# Nanobody mutations against PTS lactose/cellobiose transporter subunit IIA

The binder, a nanobody (VHH), covers a helical surface on PTS lactose/cellobiose transporter subunit IIA from the Terrabacteria group. This surface combines phenylalanine rings with a stretch of small side chains and several charged residues.

Target sequence: MADQAGSVEELANPPYEAVSFQIISFAGTAKSCYLEAIECAKRGEDPNELIEQGDEAFRAASEAHHQALQMEAQGTLGCGLLLIHAETILISAETIKGLLPTIVELAER

Starting binder: QVQLVESGGGLVQPGGSLRLSCAASGFTLSLFPMTWVRQAPGKGPEWIATILHEDFTLYDDSTKGRFTISRDNAKNTLYLQMTSLKPEDTALYYCAKMTLKNPDVYSVDFPYRGPGTQVTVSS

Numbering is sequential along each chain and follows no antibody scheme. Initially, the binder's CDR1 lies against target Ser25, Thr29 and Ser32, CDR2 and CDR3 meet around target Phe21, and CDR3 also covers target Phe26.

Structures and outcomes here are all computed, so a prediction rather than an assay decides each verdict. Each mutant is compared with its parent, the best design up to that point.

## Phenylalanine 56 to glutamate, proline 103 to threonine

Binder Phe56 in CDR2 rests against target Phe21 and Leu82, and Pro103 in CDR3 against target Phe26. This mutant is flagged as probably binding more loosely than the parent, which is kept. Its position on the target is uncertain. Both mutations put polar groups where nonpolar rings meet hydrophobic partners, and either could be responsible.

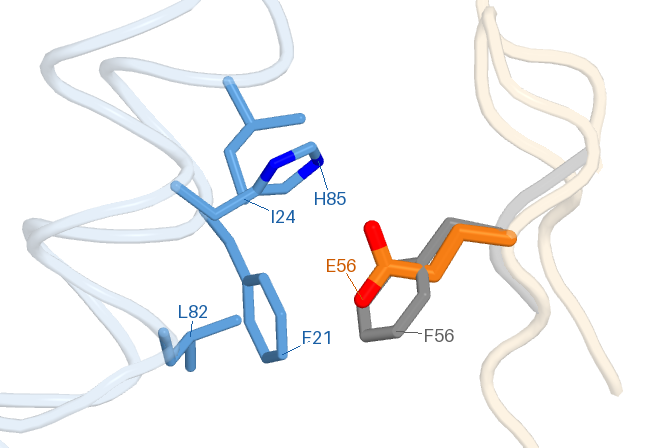
Phenylalanine 56 to glutamate, overlaid on the parent's pose, with the old side chain gray, the new one orange, and target Phe21, Ile24, Leu82 and His85 blue. Dashes in these pictures mark polar contacts in a single prediction; the text counts only contacts that most of the models share.

## Leucine 31 to isoleucine, phenylalanine 32 to histidine

In CDR1, binder Leu31 contacts target Ser32, and binder Phe32 contacts target Thr29. Adding these mutations should make predicted binding tighter, and the mutant becomes the parent. Ile31 keeps target Ser32 and also reaches Glu36, while His32 only grazes target Thr29. Isoleucine may fit the helix better, or histidine may suit the polar surroundings.

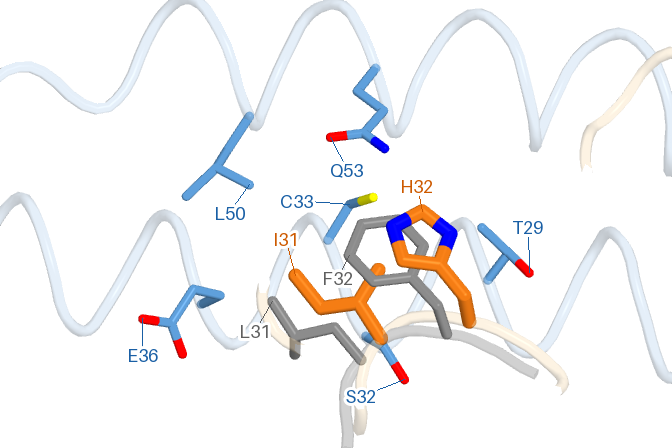
Leucine 31 to isoleucine and phenylalanine 32 to histidine, near target Thr29, Ser32 and Glu36.

## Leucine 58 to isoleucine, leucine 100 to lysine

Binder Leu58 in CDR2 touches target Phe21, while Leu100 in CDR3 sits among target Phe26, Glu56 and Ala57. Introducing both mutations sharply decreases predicted affinity, so the parent stays. No reliable pose emerges. Lysine could in principle pair with target Glu56, but its charge may cost more beside the ring than that pairing returns. Isoleucine's different branching may also matter.

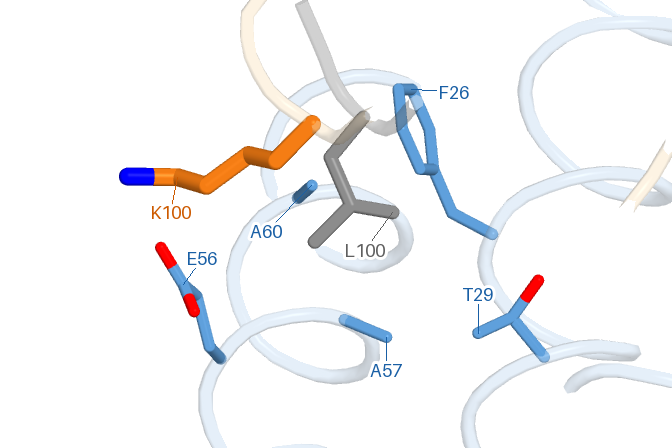
Leucine 100 to lysine, near target Phe26, Glu56 and Ala57.

## Proline 103 to leucine, valine 105 to tryptophan

In the parent's CDR3, Pro103 lies against target Gln22 and Phe26, and Val105 against target Phe21. The pair is likely a large setback and is dropped. The mutant cannot be placed confidently. Both side chains grow and may crowd the target's rings, while losing proline could also loosen the loop.

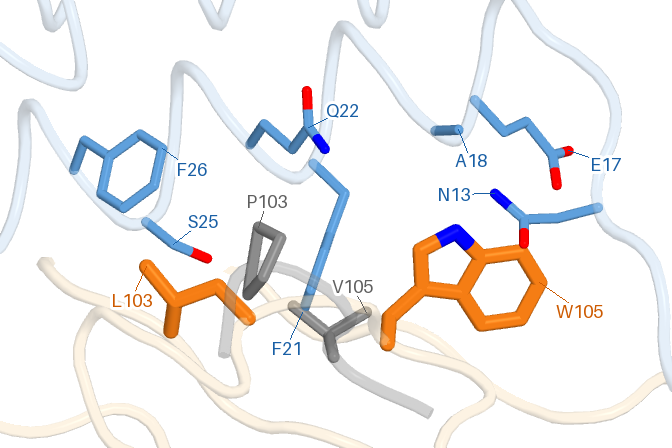
Proline 103 to leucine and valine 105 to tryptophan, near target Phe21, Gln22 and Phe26.

## Glutamate 54 to aspartate, threonine 57 to proline

In CDR2, binder Glu54 brushes target Lys31, and binder Thr57 has no consistent partner. According to the prediction, this mutant binds far worse than the parent, which stands. Its contacts are unresolved. Proline removes a backbone hydrogen-bond donor and may distort the segment carrying binder Phe56 and Leu58, while aspartate has less reach toward the lysine.

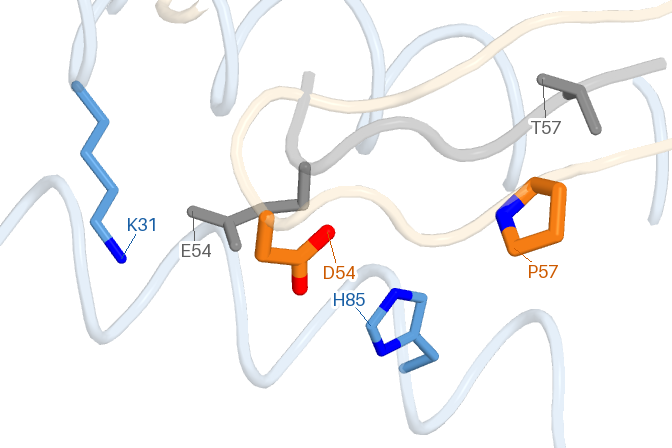
Glutamate 54 to aspartate and threonine 57 to proline, near target Lys31 and His85.

## Leucine 100 to isoleucine, aspartate 104 to leucine

Binder Leu100 contacts target Phe26, Glu56 and Ala57, whereas its CDR3 neighbor Asp104 makes no lasting contact. The prediction flags this mutant as probably much looser than the parent, and neither mutation is kept. No dependable pose explains why. Branching nearer the backbone may spoil the fit at 100, or a hydrophobic residue at 104 may reshape the loop.

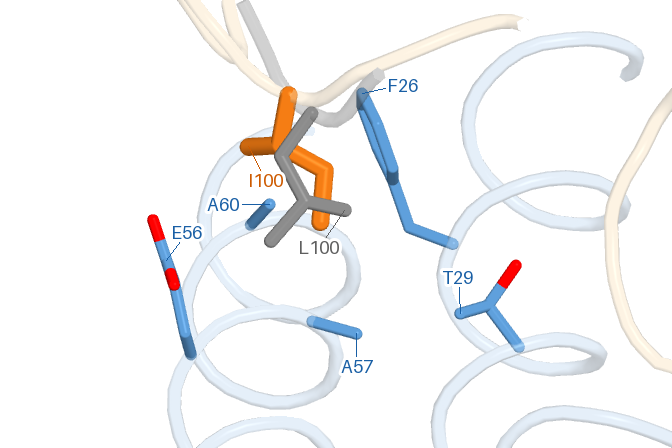
Leucine 100 to isoleucine, near target Phe26, Glu56 and Ala57.

## Phenylalanine 56 to leucine, leucine 100 to tyrosine

The parent's Phe56 nestles among target Phe21, Ile24, Leu82 and His85, and its Leu100 meets target Phe26, Glu56 and Ala57. Adding these mutations is expected to make binding much weaker, so the parent remains. The binding geometry is unclear. Leucine may underfill the broad patch at one site, and tyrosine may overfill the other.

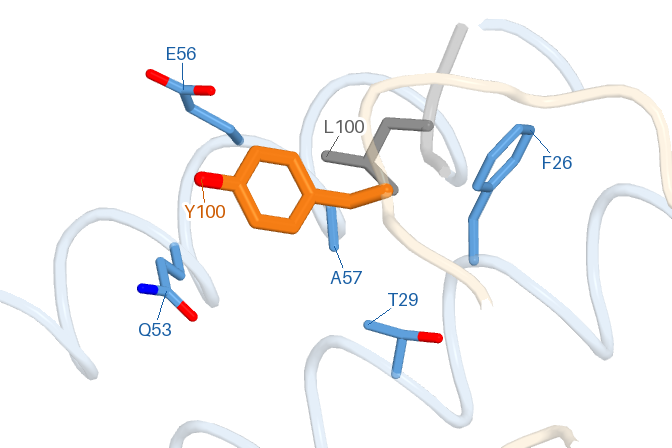
Leucine 100 to tyrosine, near target Phe26, Glu56 and Ala57.

## Histidine 53 to tyrosine, aspartate 104 to lysine

Binder His53 in CDR2 lies over target Gly28 and Ile89, while binder Asp104 has no regular partner. Introducing this pair greatly decreases computed affinity, and it is discarded. The mutant finds no convincing pose. Glycine lets a ring come close to the helix, so the longer tyrosine may run out of room, although the charge reversal at 104 could also contribute.

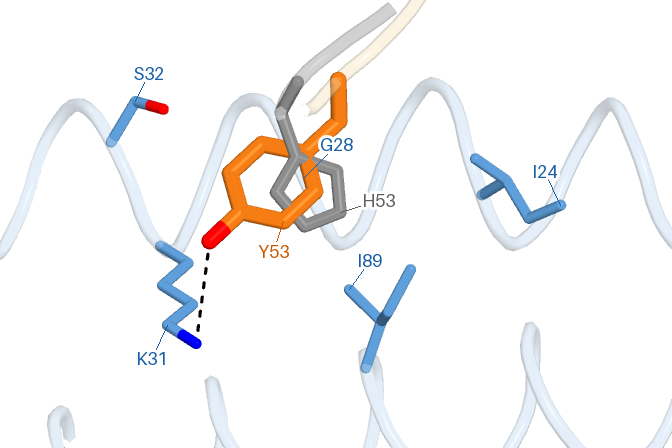
Histidine 53 to tyrosine, near target Gly28, Ser32 and Ile89.

## Leucine 58 to serine, aspartate 104 to glycine

Binder Leu58 leans on target Phe21, and binder Asp104 holds no steady contact. Together the mutations are likely a major setback, leaving the parent in place. The new contacts cannot be assigned. Serine probably gives up nonpolar cover for the ring, and glycine may make CDR3 too flexible.

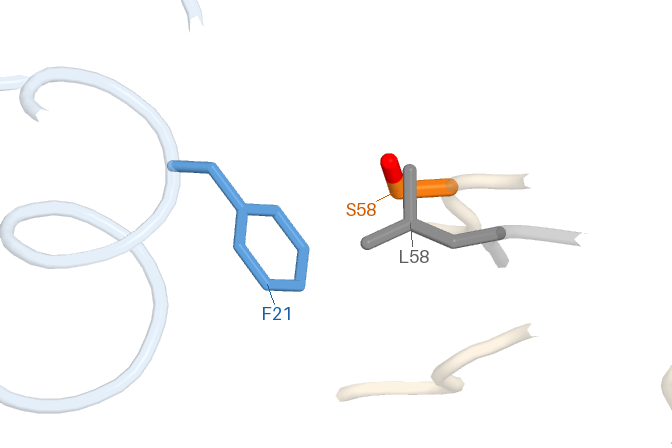
Leucine 58 to serine, beside target Phe21.

## Isoleucine 31 to tryptophan, histidine 32 to aspartate

Binder Ile31 touches target Ser32 and Glu36, while binder His32 skims target Thr29. According to the prediction, this mutant binds much worse than the parent, which is retained. Its placement is unreliable. Tryptophan may be too bulky against the helix, and aspartate brings negative charge to a loop facing target Glu36.

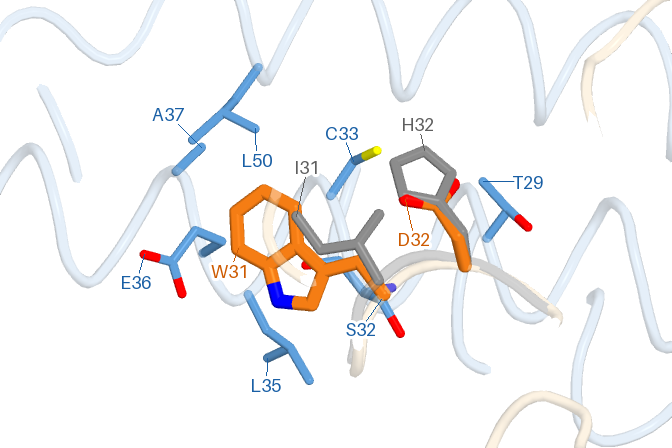
Isoleucine 31 to tryptophan and histidine 32 to aspartate, overlaid on the parent's pose near target Thr29, Ser32 and Glu36.

## Valine 105 to phenylalanine, tyrosine 106 to phenylalanine

Binder Val105 and Tyr106 in CDR3 both contact target Phe21. This mutant is flagged as probably looser than the parent in the prediction, and is set aside. No trustworthy pose results. A ring at 105 may crowd target Phe21, while position 106 keeps its ring but loses a hydroxyl capable of hydrogen bonding.

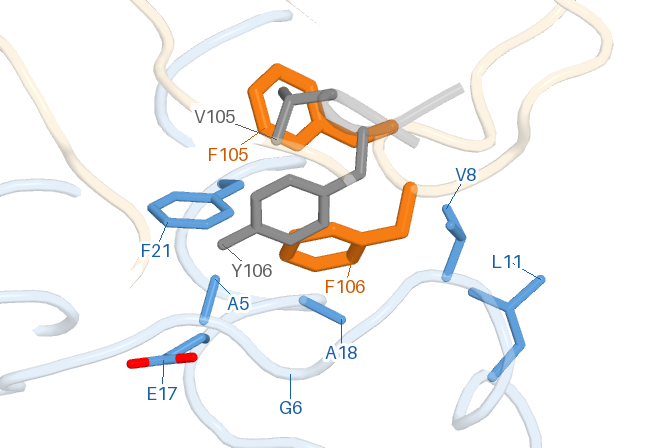
Valine 105 and tyrosine 106, each changed to phenylalanine, near target Glu17, Ala18 and Phe21.

## Threonine 28 to lysine

Binder Thr28 in CDR1 has no persistent contact with the target. Adding this mutation should make modelled binding tighter, and the mutant becomes the parent. Lys28 lies against target Glu36 and forms a salt bridge with it. The gain belongs to this lone mutation, probably because a long, positive side chain reaches a carboxylate that threonine cannot.

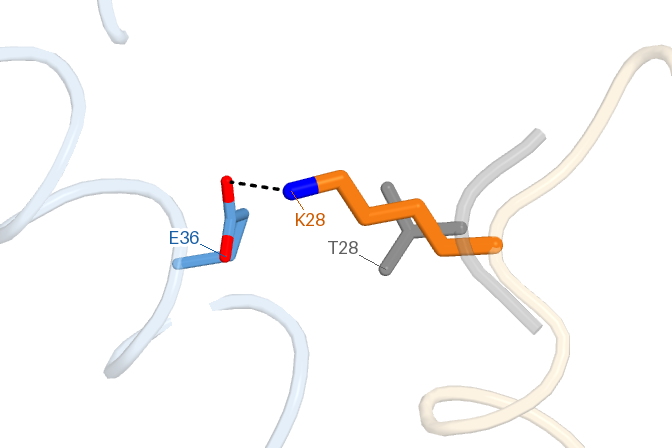
Threonine 28 to lysine, beside target Glu36.

## Isoleucine 31 to histidine, valine 105 to proline

In this parent, Ile31 touches target Ser32 and makes a backbone hydrogen bond to target Thr29, while binder Val105 contacts target Phe21. Introducing both mutations strongly decreases predicted affinity, so neither is carried forward.

The binder shifts on the target. His31 makes a backbone hydrogen bond to target Ser32, hydrogen bonds to target Glu36 and rests against target Leu35 and Glu39. Pro105 only grazes target Phe21 and Ser25, and binder Leu100 loses target Glu56 and Ala57. The new CDR1 contacts apparently fail to repay the lost CDR3 packing.

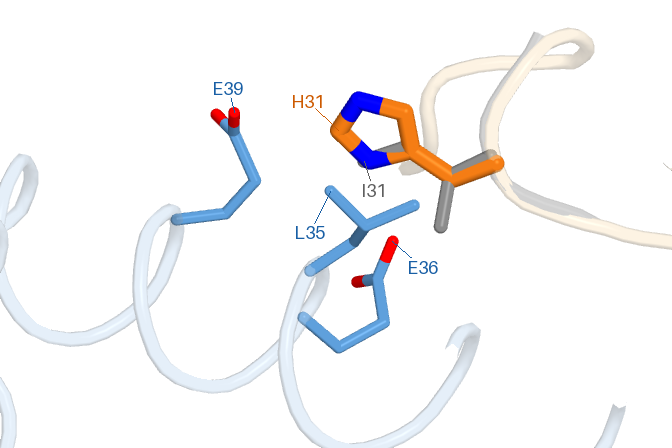
Isoleucine 31 to histidine, with the parent overlaid on the new pose, near target Leu35, Glu36 and Glu39.

## Valine 105 to proline

Here binder Val105, which touches target Phe21, changes alone. The mutation is likely a setback, and the parent stays. Pro105 still contacts that ring, and binder His53 gains a hydrogen bond to target Ser32, so the contacts do not explain the loss. Proline may strain the loop. The milder decline suggests that His31 adds to the previous mutant's penalty.

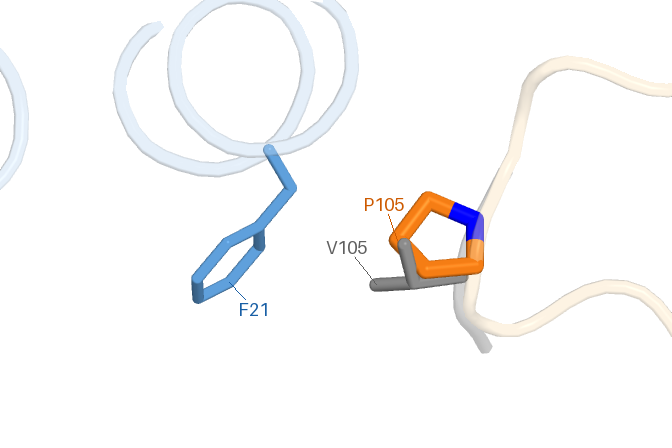
Valine 105 to proline, beside target Phe21.

## Lysine 28 to histidine, tyrosine 106 to isoleucine

Binder Lys28 forms the salt bridge with target Glu36, while binder Tyr106 lies against target Phe21 and hydrogen bonds to target Glu17. According to the prediction, this mutant binds worse than the parent, which is kept. His28 still touches target Glu36, but a hydrogen bond replaces the salt bridge, and Ile106 has no stable contact. Either loss could account for the result.

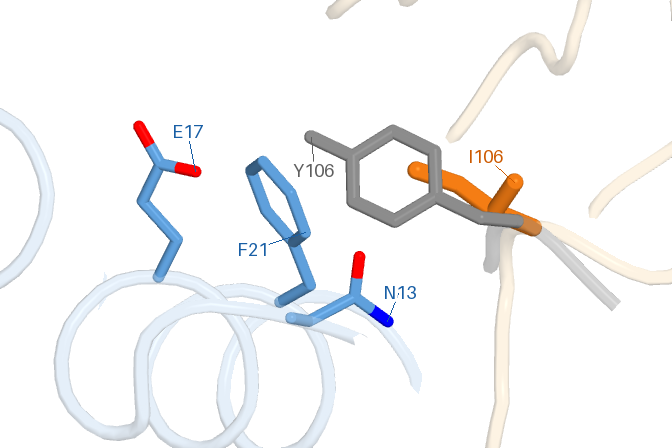
Tyrosine 106 to isoleucine, near target Asn13, Glu17 and Phe21.

## Aspartate 104 to asparagine, serine 107 to glycine

Neither Asp104 nor Ser107 in the binder's CDR3 contacts the target consistently. The prediction flags this mutant as probably tighter than the parent, and both mutations are kept. The new residues also lack steady partners. Elsewhere, binder His53 gains contact with target Ser25, and binder Leu52 loses target Ile24. These changes do not clearly explain the gain, which may come from altered loop shape or charge.

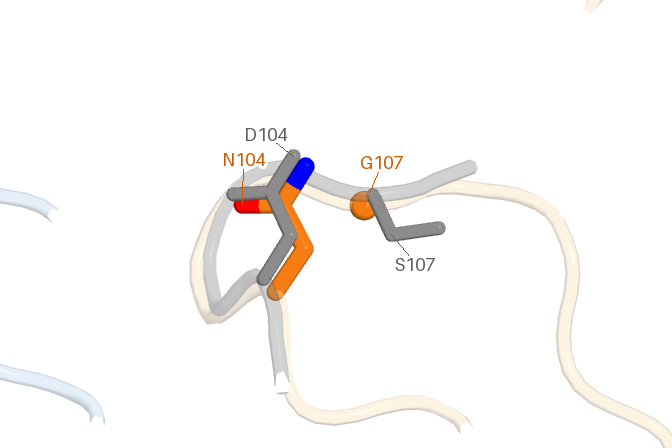
Aspartate 104 to asparagine and serine 107 to glycine, with no target residue close enough to draw.

## The resulting binder and what the target favors

The best design carries threonine 28 to lysine, leucine 31 to isoleucine, phenylalanine 32 to histidine, aspartate 104 to asparagine and serine 107 to glycine. It is predicted to bind far better than the starting nanobody, with moderate confidence in the modelled interface.

Final sequence: QVQLVESGGGLVQPGGSLRLSCAASGFKLSIHPMTWVRQAPGKGPEWIATILHEDFTLYDDSTKGRFTISRDNAKNTLYLQMTSLKPEDTALYYCAKMTLKNPNVYGVDFPYRGPGTQVTVSS

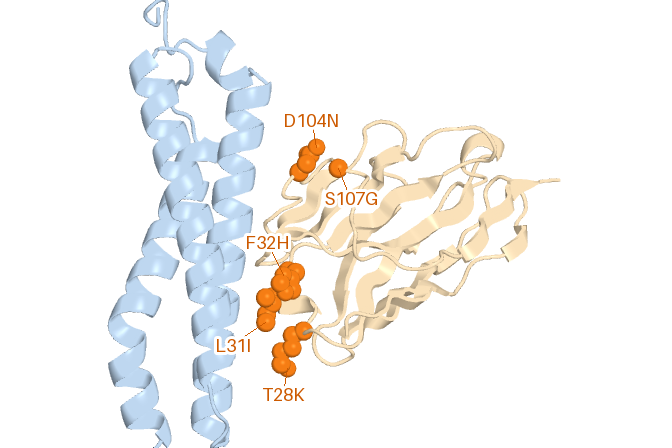
The final complex, with the target pale blue, the binder pale orange and side chains that differ from the start as orange spheres.

The predictions favor preserving the nonpolar cover over the target's phenylalanines. Binder Leu52, Phe56, Leu58, Val105 and Tyr106 surround target Phe21, with the aromatic Phe56 also reaching target Leu82 and His85. Binder Leu100 and Pro103 cover target Phe26. Along the target's small residues from Ser25 to Ser32, the moderately sized binder Ile31, Pro33 and His53 fit closely.

Around this core, the predictions favor matched polar partners: binder Lys28 with target Glu36, binder Glu54 with target Lys31, and binder Tyr106 with target Glu17. The gains come from CDR1 and from CDR3 positions without steady contacts, and only Lys28 is shown to help by itself.

The predictions argue against charged or small polar residues in the hydrophobic core, bulkier side chains at binder positions 31, 53, 100, 103 and 105, and new prolines at 57 or 105. Apart from proline 105, these cautions rest on paired mutations, so each individual penalty remains an inference.